Side-chain replacements in a minibinder against a DUF3010 family protein

The target is a DUF3010 family protein from Flavobacteriales.

Target sequence: MKVLGIEIKGREVRIVALEKKDDKIIDYTGNYKPIELLDDEISDNVILFKNTLFATFDNLSPDEIIVKYRNPKGKGLQAPSPISFKIEGIIQIYNDCKISIISPNTIAAFYKKNNLELKPNYGYNLEALKFAFHHIKTN

Starting binder sequence: MSPASDAEREALARMAEEEMRAMEAEAASLPDRSRRARLLRQLAQIHQLIANDLRSGKFEKLKPLVEENIPPDSIVGQKILAWLARQ

Folding the sequences together gives this model.
């Protein structure tokens, strides 16, 4: 089983790729850097972002992609930016594997009782790793 | 697939990586937040993905990836498309 965990942070997509093989969990993310949506008023930038993102998904060849639910009506300084929901929509039209949007409460409940058994290659991938690890341990 | 075709495929992957590195180097010479630096880094990511597809044998989506994202006058782009047409 191959699973991508995705964190959408502002204009950025951060990806961790985990594989469950012979009862081992392997991080096969490699060197993929965060993917940025540039000036989204320019159509070619949106197309380049989508092509980069979908080619990355195709290269990693996951069975499922996991995105954490975020409230579009969120308020305050920590509310998700509107551009991050453009990114979520683009992810959702990827049609070569299952896309799952999971509840923050489900993730939080899991990590109250379980420890993350892997370290991310980079600190910015910690949340994406948590989403992928939760899914691989619960499926 | 013949050994000669495998060797040409690997040479094309290395050319794509050379373009990626050239784009990364130019981006590093520019202001970090400039529109050109950010665009160059994203084009470098595309060239990395092209090299990965060439090496992994994932050719189904390689032609549109090149045609949609690589300038028509790119030497590595033209050579990849010509190689694909011979497969």
């Amino acid at each position: 089983m191959k699973v991508l965990g995705i964190e959408i942070k502002g204009r950025e997509v951060r990806i961790v790729a985990l594989e469950k093989k012979d009862d081992k969990i392997i991080d096969y993310t490699g060197n993929y850097k965060p993917i940025e949506l540039l000036d989204d008023e320019i159509s070619d930038n949106v197309i380049l972002f989508k092509n980069t993102l979908f080619a990355t998904f195709d290269n990693l060849s996951p069975d499922e992609i996991i995105v954490k639910y975020r409230n579009p009506k969120g308020k305050g300084l920590q509310a998700p930016s509107p551009i991050s929901f453009k990114i979520e929509g683009i992810i959702q039209i990827y049609n070569d594997c299952k896309i799952s949007i999971i509840s923050p409460n489900t993730i939080a409940a899991f990590y109250k009782k379980n420890n993350l058994e892997l370290k991310p290659n980079y600190g910015y991938n910690l949340e994406a790793l948590k989403f992928a690890f939760h899914h691989i341990k619960t499926n | 697939m013949s050994p000669a075709s495998d060797a040409e495929r690997e040479a094309l992957a290395r050319m794509a990586e050379e373009e990626m590195r050239a784009m990364e180097a130019e981006a590093a010479s520019l202001p970090d937040r400039s529109r050109r630096a950010r665009l160059l880094r994203q084009l470098a990511q595309i060239h990395q993905l092209i090299a990965n597809d060439l090496r992994s044998g994932k050719f189904e989506k390689l032609k549109p990836l090149v045609e949609e994202n690589i300038p028509p006058d790119s030497i590595v782009g033209q050579k990849i498309l010509a190689w694909l047409a011979r497969q």

All structures and effects described here come from computation, not from experiment.

The first mutant combines R to W at position 38 with Q to E at position 45, both in the binder's second helix. R38 forms a salt bridge with target E36 and rests on target L38, near the like-charged target R11. Q45 hydrogen bonds to the backbone of target P34 and lies against target T52. The mutant is predicted to perform far worse than the starting design, which remains the incumbent. No reliable bound structure emerges, and neither replacement can be blamed separately.

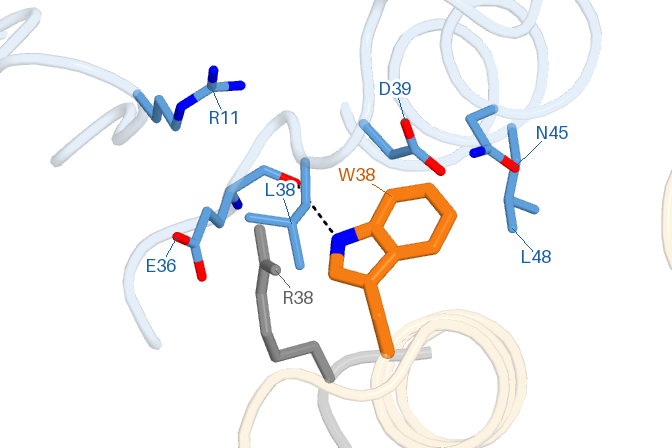
R to W at binder position 38, with the old side chain gray, the new one orange, and target residues including R11, E36 and L38 blue. The close-ups each come from a single predicted structure, whose polar contacts are dashed; a bond that most other predictions lack is treated as absent in the text.

The next mutant has only R to Q at position 38, exchanging the partner of target E36 for a neutral amide. Predicted binding goes sharply downward, again without a dependable placement on the target. Glutamine is shorter and cannot form a salt bridge, so arginine's charge and reach probably matter here.

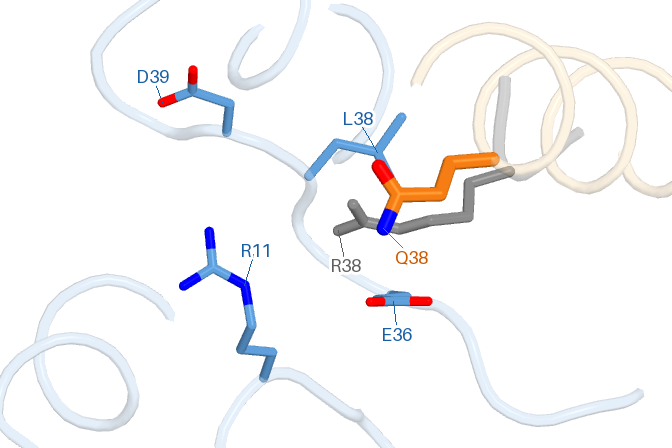
R to Q at binder position 38, with target R11, E36, L38 and D39.

K to Q at position 58 alters a binder loop residue that hydrogen bonds to target S61 and the backbone of target D58. The modelled binder engages the target about as before, and the incumbent stays. Q58 only grazes this patch, while binder Q42 gains a hydrogen bond to target T52. The lysine's bonds appear dispensable.

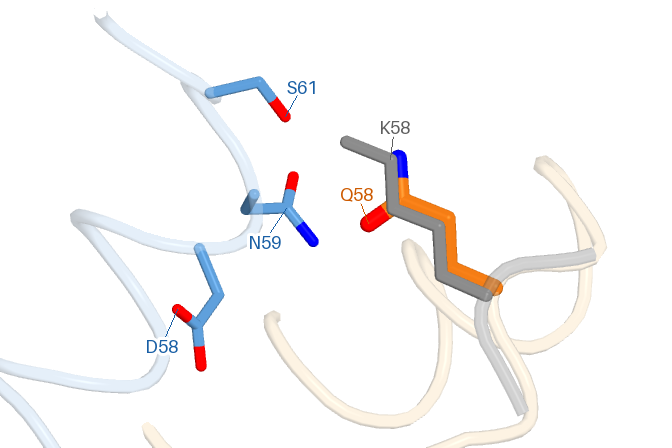
K to Q at binder position 58, with target D58, N59 and S61.

R to I at position 35 comes together with L to Q at position 49, both in the second helix. R35 makes a salt bridge with target D39, and L49 nestles among target Y32, T52, A55 and N59. The pair greatly weakens predicted binding and is dropped. With no trustworthy complex to inspect, the damage could come from either site or both.

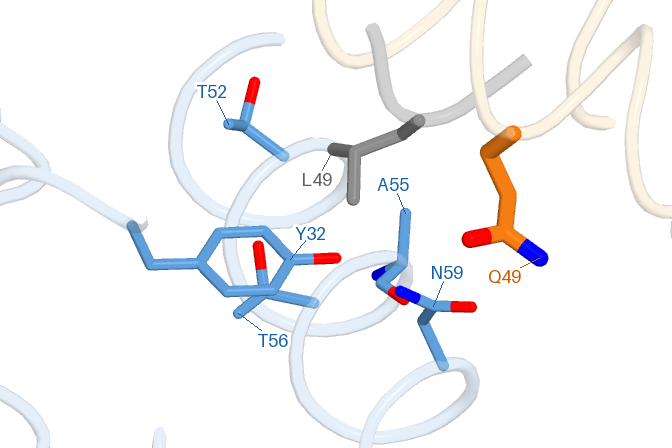
L to Q at binder position 49, with target Y32, T52, A55, T56 and N59.

D to F at position 53, late in the second helix, replaces an aspartate that hydrogen bonds to target N59. It would seem to leave predicted affinity much higher, and this mutant becomes the incumbent. F53 lies across target A55, D58 and N59. Binder Q42 and Q48 gain hydrogen bonds to target T52 and N31, while N52 and K58 lose theirs to target N59 and S61. The ring probably helps by covering surface on the target's helix, and removing a negative charge near target D58 may help too.

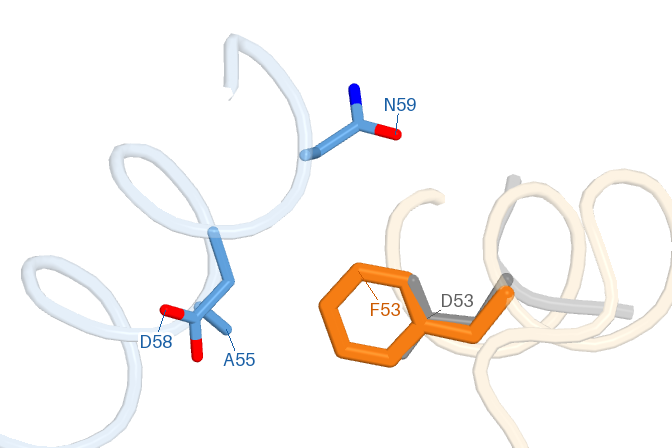
D to F at binder position 53, with target A55, D58 and N59.

The following mutant pairs R to F at position 35 with L to F at position 49. In the incumbent, R35 only brushes target D39 and I42, and L49 contacts target Y32, A55 and N59. The computed performance is far below the incumbent's, so neither is kept. F35 settles on target L38 and N45, and F49 adds target T56, but binder Q45 and Q48 lose their hydrogen bonds to target P34 and N31. The bulky rings may shift the helix, though their effects cannot be separated.

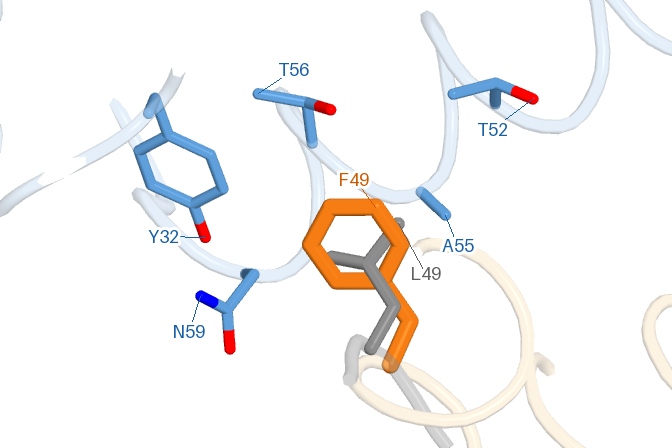
L to F at binder position 49, with target Y32, T52, A55, T56 and N59.

K to R at position 61, in the third helix, changes a lysine that leans on target D58 and forms salt bridges with target D58 and D96. Predicted binding falls steeply, and the lysine stays. R61 makes the same interactions, so the contacts do not explain the loss. Preserving a charge does not guarantee a harmless replacement.

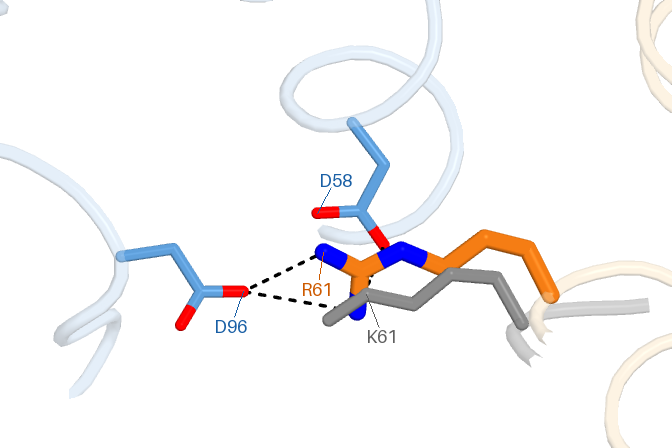
K to R at binder position 61, with target D58 and D96.

L to Y at position 65, a turn further along, replaces a leucine resting on target A55. The binder is now expected to bind much less readily, and the mutant is set aside. Y65 reaches target N51 as well as A55, but binder Q42 and I46 lose contacts with target T52. The larger side chain may push the neighbouring helix out of position.

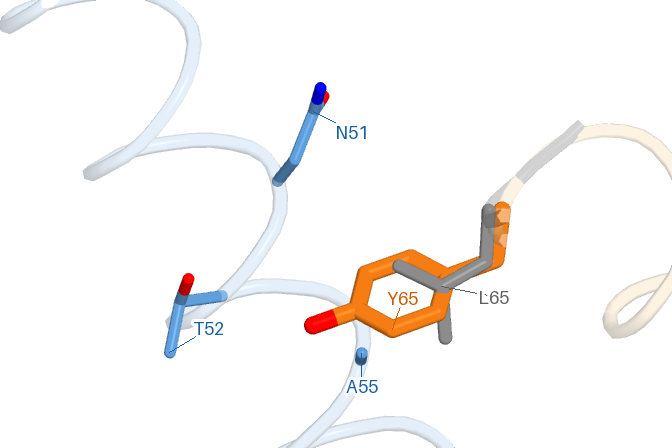
L to Y at binder position 65, with target N51, T52 and A55.

R to I at position 38 puts a branched hydrophobic residue where arginine pairs with target E36 and touches target L38. This weakens modelled binding and is not retained. I38 touches both residues but has no salt bridge, and binder Q45, Q48 and N52 lose hydrogen bonds to the target. As with glutamine, the missing charge pair is a likely cause, outweighing any relief of repulsion from target R11.

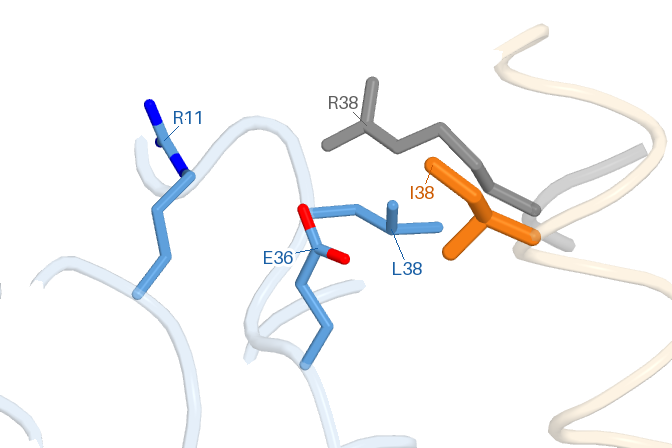
R to I at binder position 38, with target R11, E36 and L38.

R to E at position 35 reverses the charge of a residue that barely reaches target D39 and I42. Predicted affinity seems to remain about where it was, and the incumbent stands. E35 sits near the like-charged target D39 at little apparent cost, suggesting that this position is peripheral.

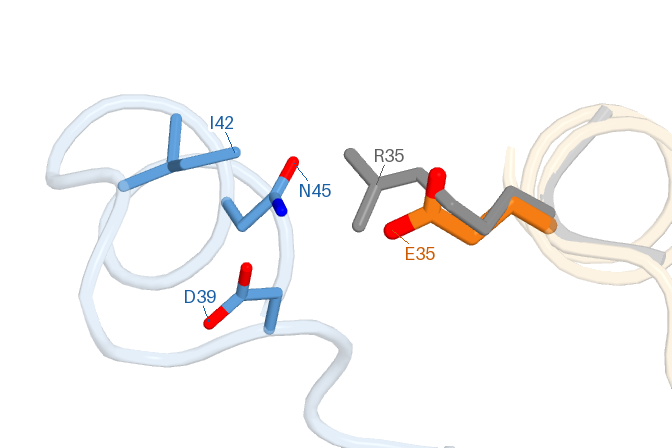
R to E at binder position 35, with target D39, I42 and N45.

F to Q at position 53 exchanges the ring covering target A55, D58 and N59 for an amide. The mutant is predicted to perform far worse than the incumbent, so F53 remains. Q53 hydrogen bonds to target N59, as aspartate did, but the packing is gone. Since glutamine is also neutral, phenylalanine's advantage probably comes from covering surface more than from removing charge.

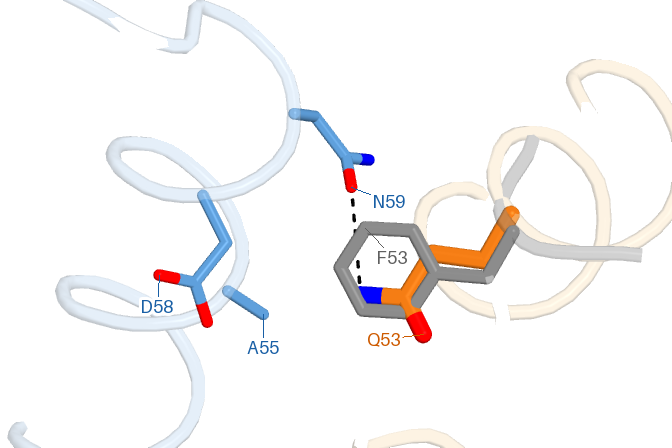
F to Q at binder position 53, with target A55, D58 and N59.

Next, N to Q at position 69 accompanies I to T at position 75. N69, in the third helix, touches and hydrogen bonds to target N51, whereas I75, in the fourth, has no stable contact with the target. Predicted binding moves upward, and both replacements enter the incumbent. Q69 gives up the hydrogen bond but lies against both target L48 and N51, and T75 still has no lasting contact. Glutamine's longer reach is a plausible explanation, but neither replacement is tested alone.

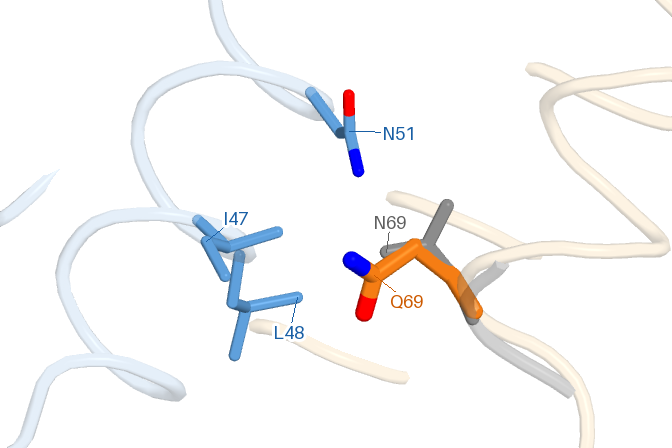
N to Q at binder position 69, with target I47, L48 and N51.

E to Q at position 24, in the first helix, neutralizes a glutamate that forms a salt bridge with target K33. The binder is computed to bind much as before, and E24 stays. Q24 has no persistent target contact, so the bridge seems to add little, perhaps because water competes for both charges.

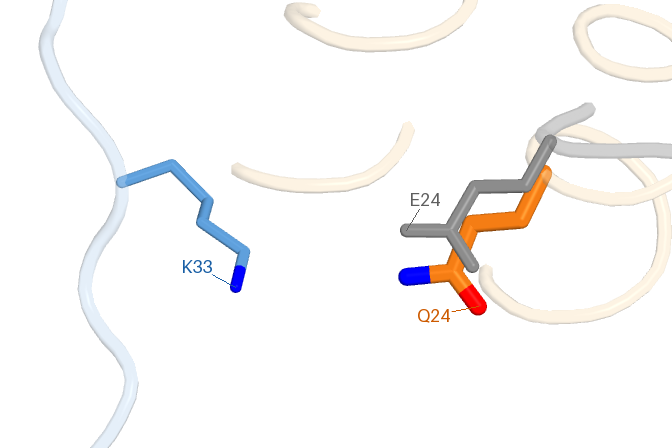
E to Q at binder position 24, with target K33.

L to N at position 49 places a small amide where leucine now contacts target Y32, T52, A55 and T56. It strengthens predicted binding, and the mutant takes over as incumbent. N49 hydrogen bonds to target Y32, T56 and N59 while staying against Y32 and A55, and its backbone also bonds to N59. Binder Q48 regains its bond to target N31. This pocket has a polar rim that leucine cannot satisfy, and asparagine apparently does so at a similar size. Polarity alone may not suffice, since the longer glutamine fared badly here, albeit alongside another replacement.

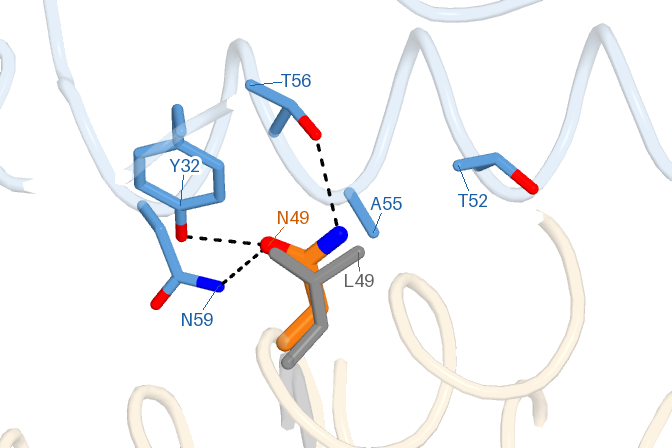
L to N at binder position 49, with target Y32, T52, A55, T56 and N59.

N to H at position 49 is then combined with K to R at position 58. N49 bonds to target Y32, T56 and N59, and K58 to target S61 and the backbone of target D58. The pair appears to leave predicted affinity much lower and is discarded. H49 keeps the side-chain bonds to T56 and N59 but not Y32, and R58 loses S61. Binder Q45, N52 and F53 also lose contacts. This mutant alone cannot apportion the loss.

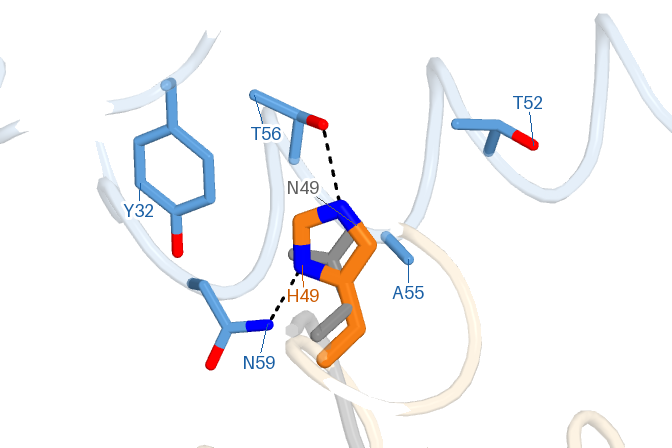
N to H at binder position 49, with target Y32, T52, A55, T56 and N59.

E to Q at position 24 returns on the current incumbent, where E24 still pairs with target K33. Its modelled performance is on par with the incumbent's, and it is not adopted. Q24 again makes no steady contact, supporting a minor role for this salt bridge.

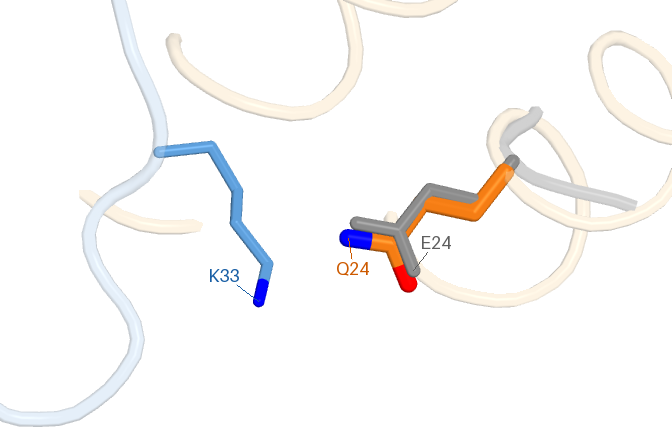
E to Q at binder position 24, with target K33.

N to G at position 52, in the second helix, removes a side chain that hydrogen bonds to target Y32 and rests on target N59. Predicted binding shows no clear movement, so N52 is retained. G52 hardly touches N59, while binder N49 gains a bond to the backbone of target T52. With N49 already engaging Y32 and N59, N52 may be largely redundant.

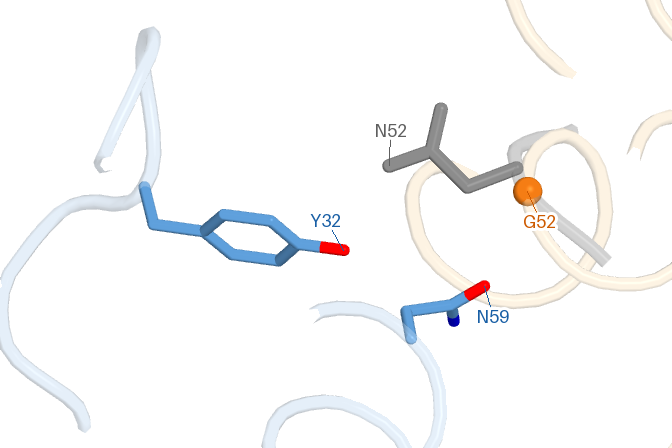
N to G at binder position 52, with target Y32 and N59.

N to H at position 49 now appears alone, replacing the amide that links target Y32, T56 and N59. The binder is predicted to bind less readily, and N49 stays. H49 loses the hydrogen bond to Y32 and the backbone bond to N59, and binder Q45, N52 and F53 lose the same contacts as in the double mutant. The ring is probably too large or rigid to reproduce asparagine's geometry. The double mutant's steeper fall suggests that arginine at position 58 adds a cost there.

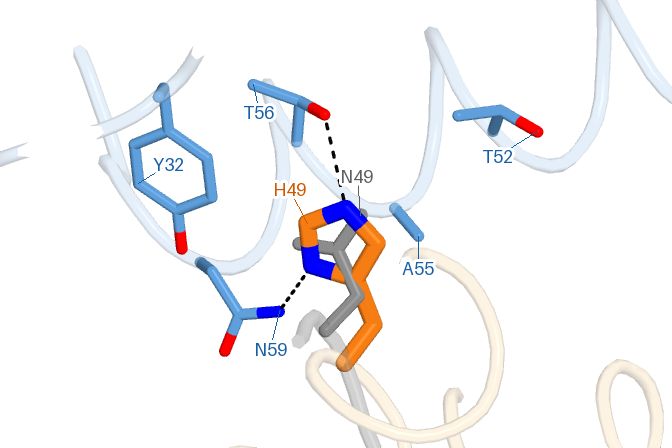
N to H at binder position 49, with target Y32, T52, A55, T56 and N59.

Q to G at position 45 removes a side chain that bonds to the backbones of target K33 and P34 and lies on target I35 and T52. This leaves computed binding essentially as is, and the incumbent holds. G45 only skims T52, while binder Q42 shifts its packing from target T52 to E36 and L38, which may compensate.

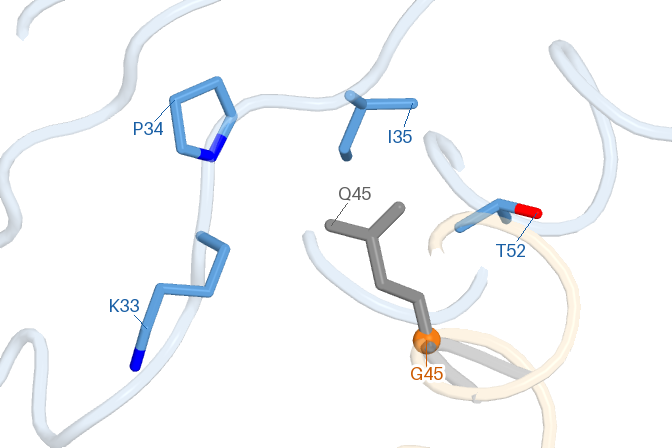
Q to G at binder position 45, with target K33, P34, I35 and T52.

The best design overall carries L to N at position 49, D to F at position 53, N to Q at position 69 and I to T at position 75. It is predicted to bind far better than the starting design, with a confidently modelled interface.

Final binder sequence: MSPASDAEREALARMAEEEMRAMEAEAASLPDRSRRARLLRQLAQIHQNIANFLRSGKFEKLKPLVEEQIPPDSTVGQKILAWLARQ

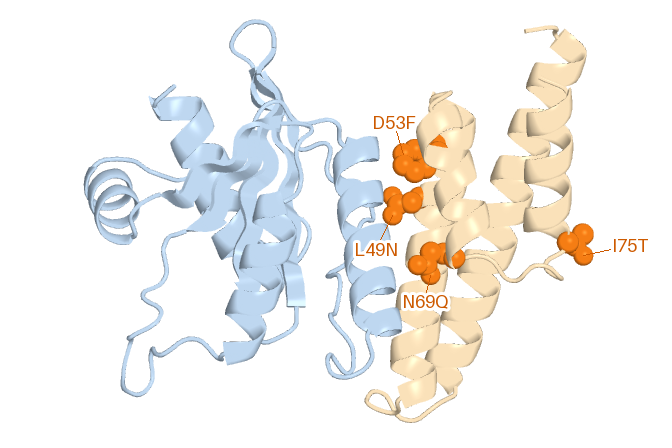
The final complex, with the target pale blue, the binder pale orange, and side chains that differ from the start as orange spheres.

Against this target, the predictions favor an interface carried by the binder's second helix with support from the third. Position 38 is best served by arginine, which pairs with target E36. Position 49 favors a compact amide that hydrogen bonds to target Y32, T56 and N59, and position 53 an aromatic ring over target A55, D58 and N59. In the third helix, lysine is preferred at 61, facing target D58 and D96, and leucine over tyrosine at 65. Glutamine at 69 reaches target L48, though its predicted benefit is seen only together with T75. Binder L39, Q42 and I46 add packing on target L38, L48 and T52, but are untested.

The predictions argue against uncharged replacements at 38, rings at 49, aspartate or glutamine at 53, arginine at 61 and possibly at 58, and extra bulk at 65. They individually tolerate glutamine at 24 or 58, glutamate at 35, and glycine at 45 or 52, so a salt bridge or hydrogen bond seen in a model is not necessarily one on which predicted binding depends.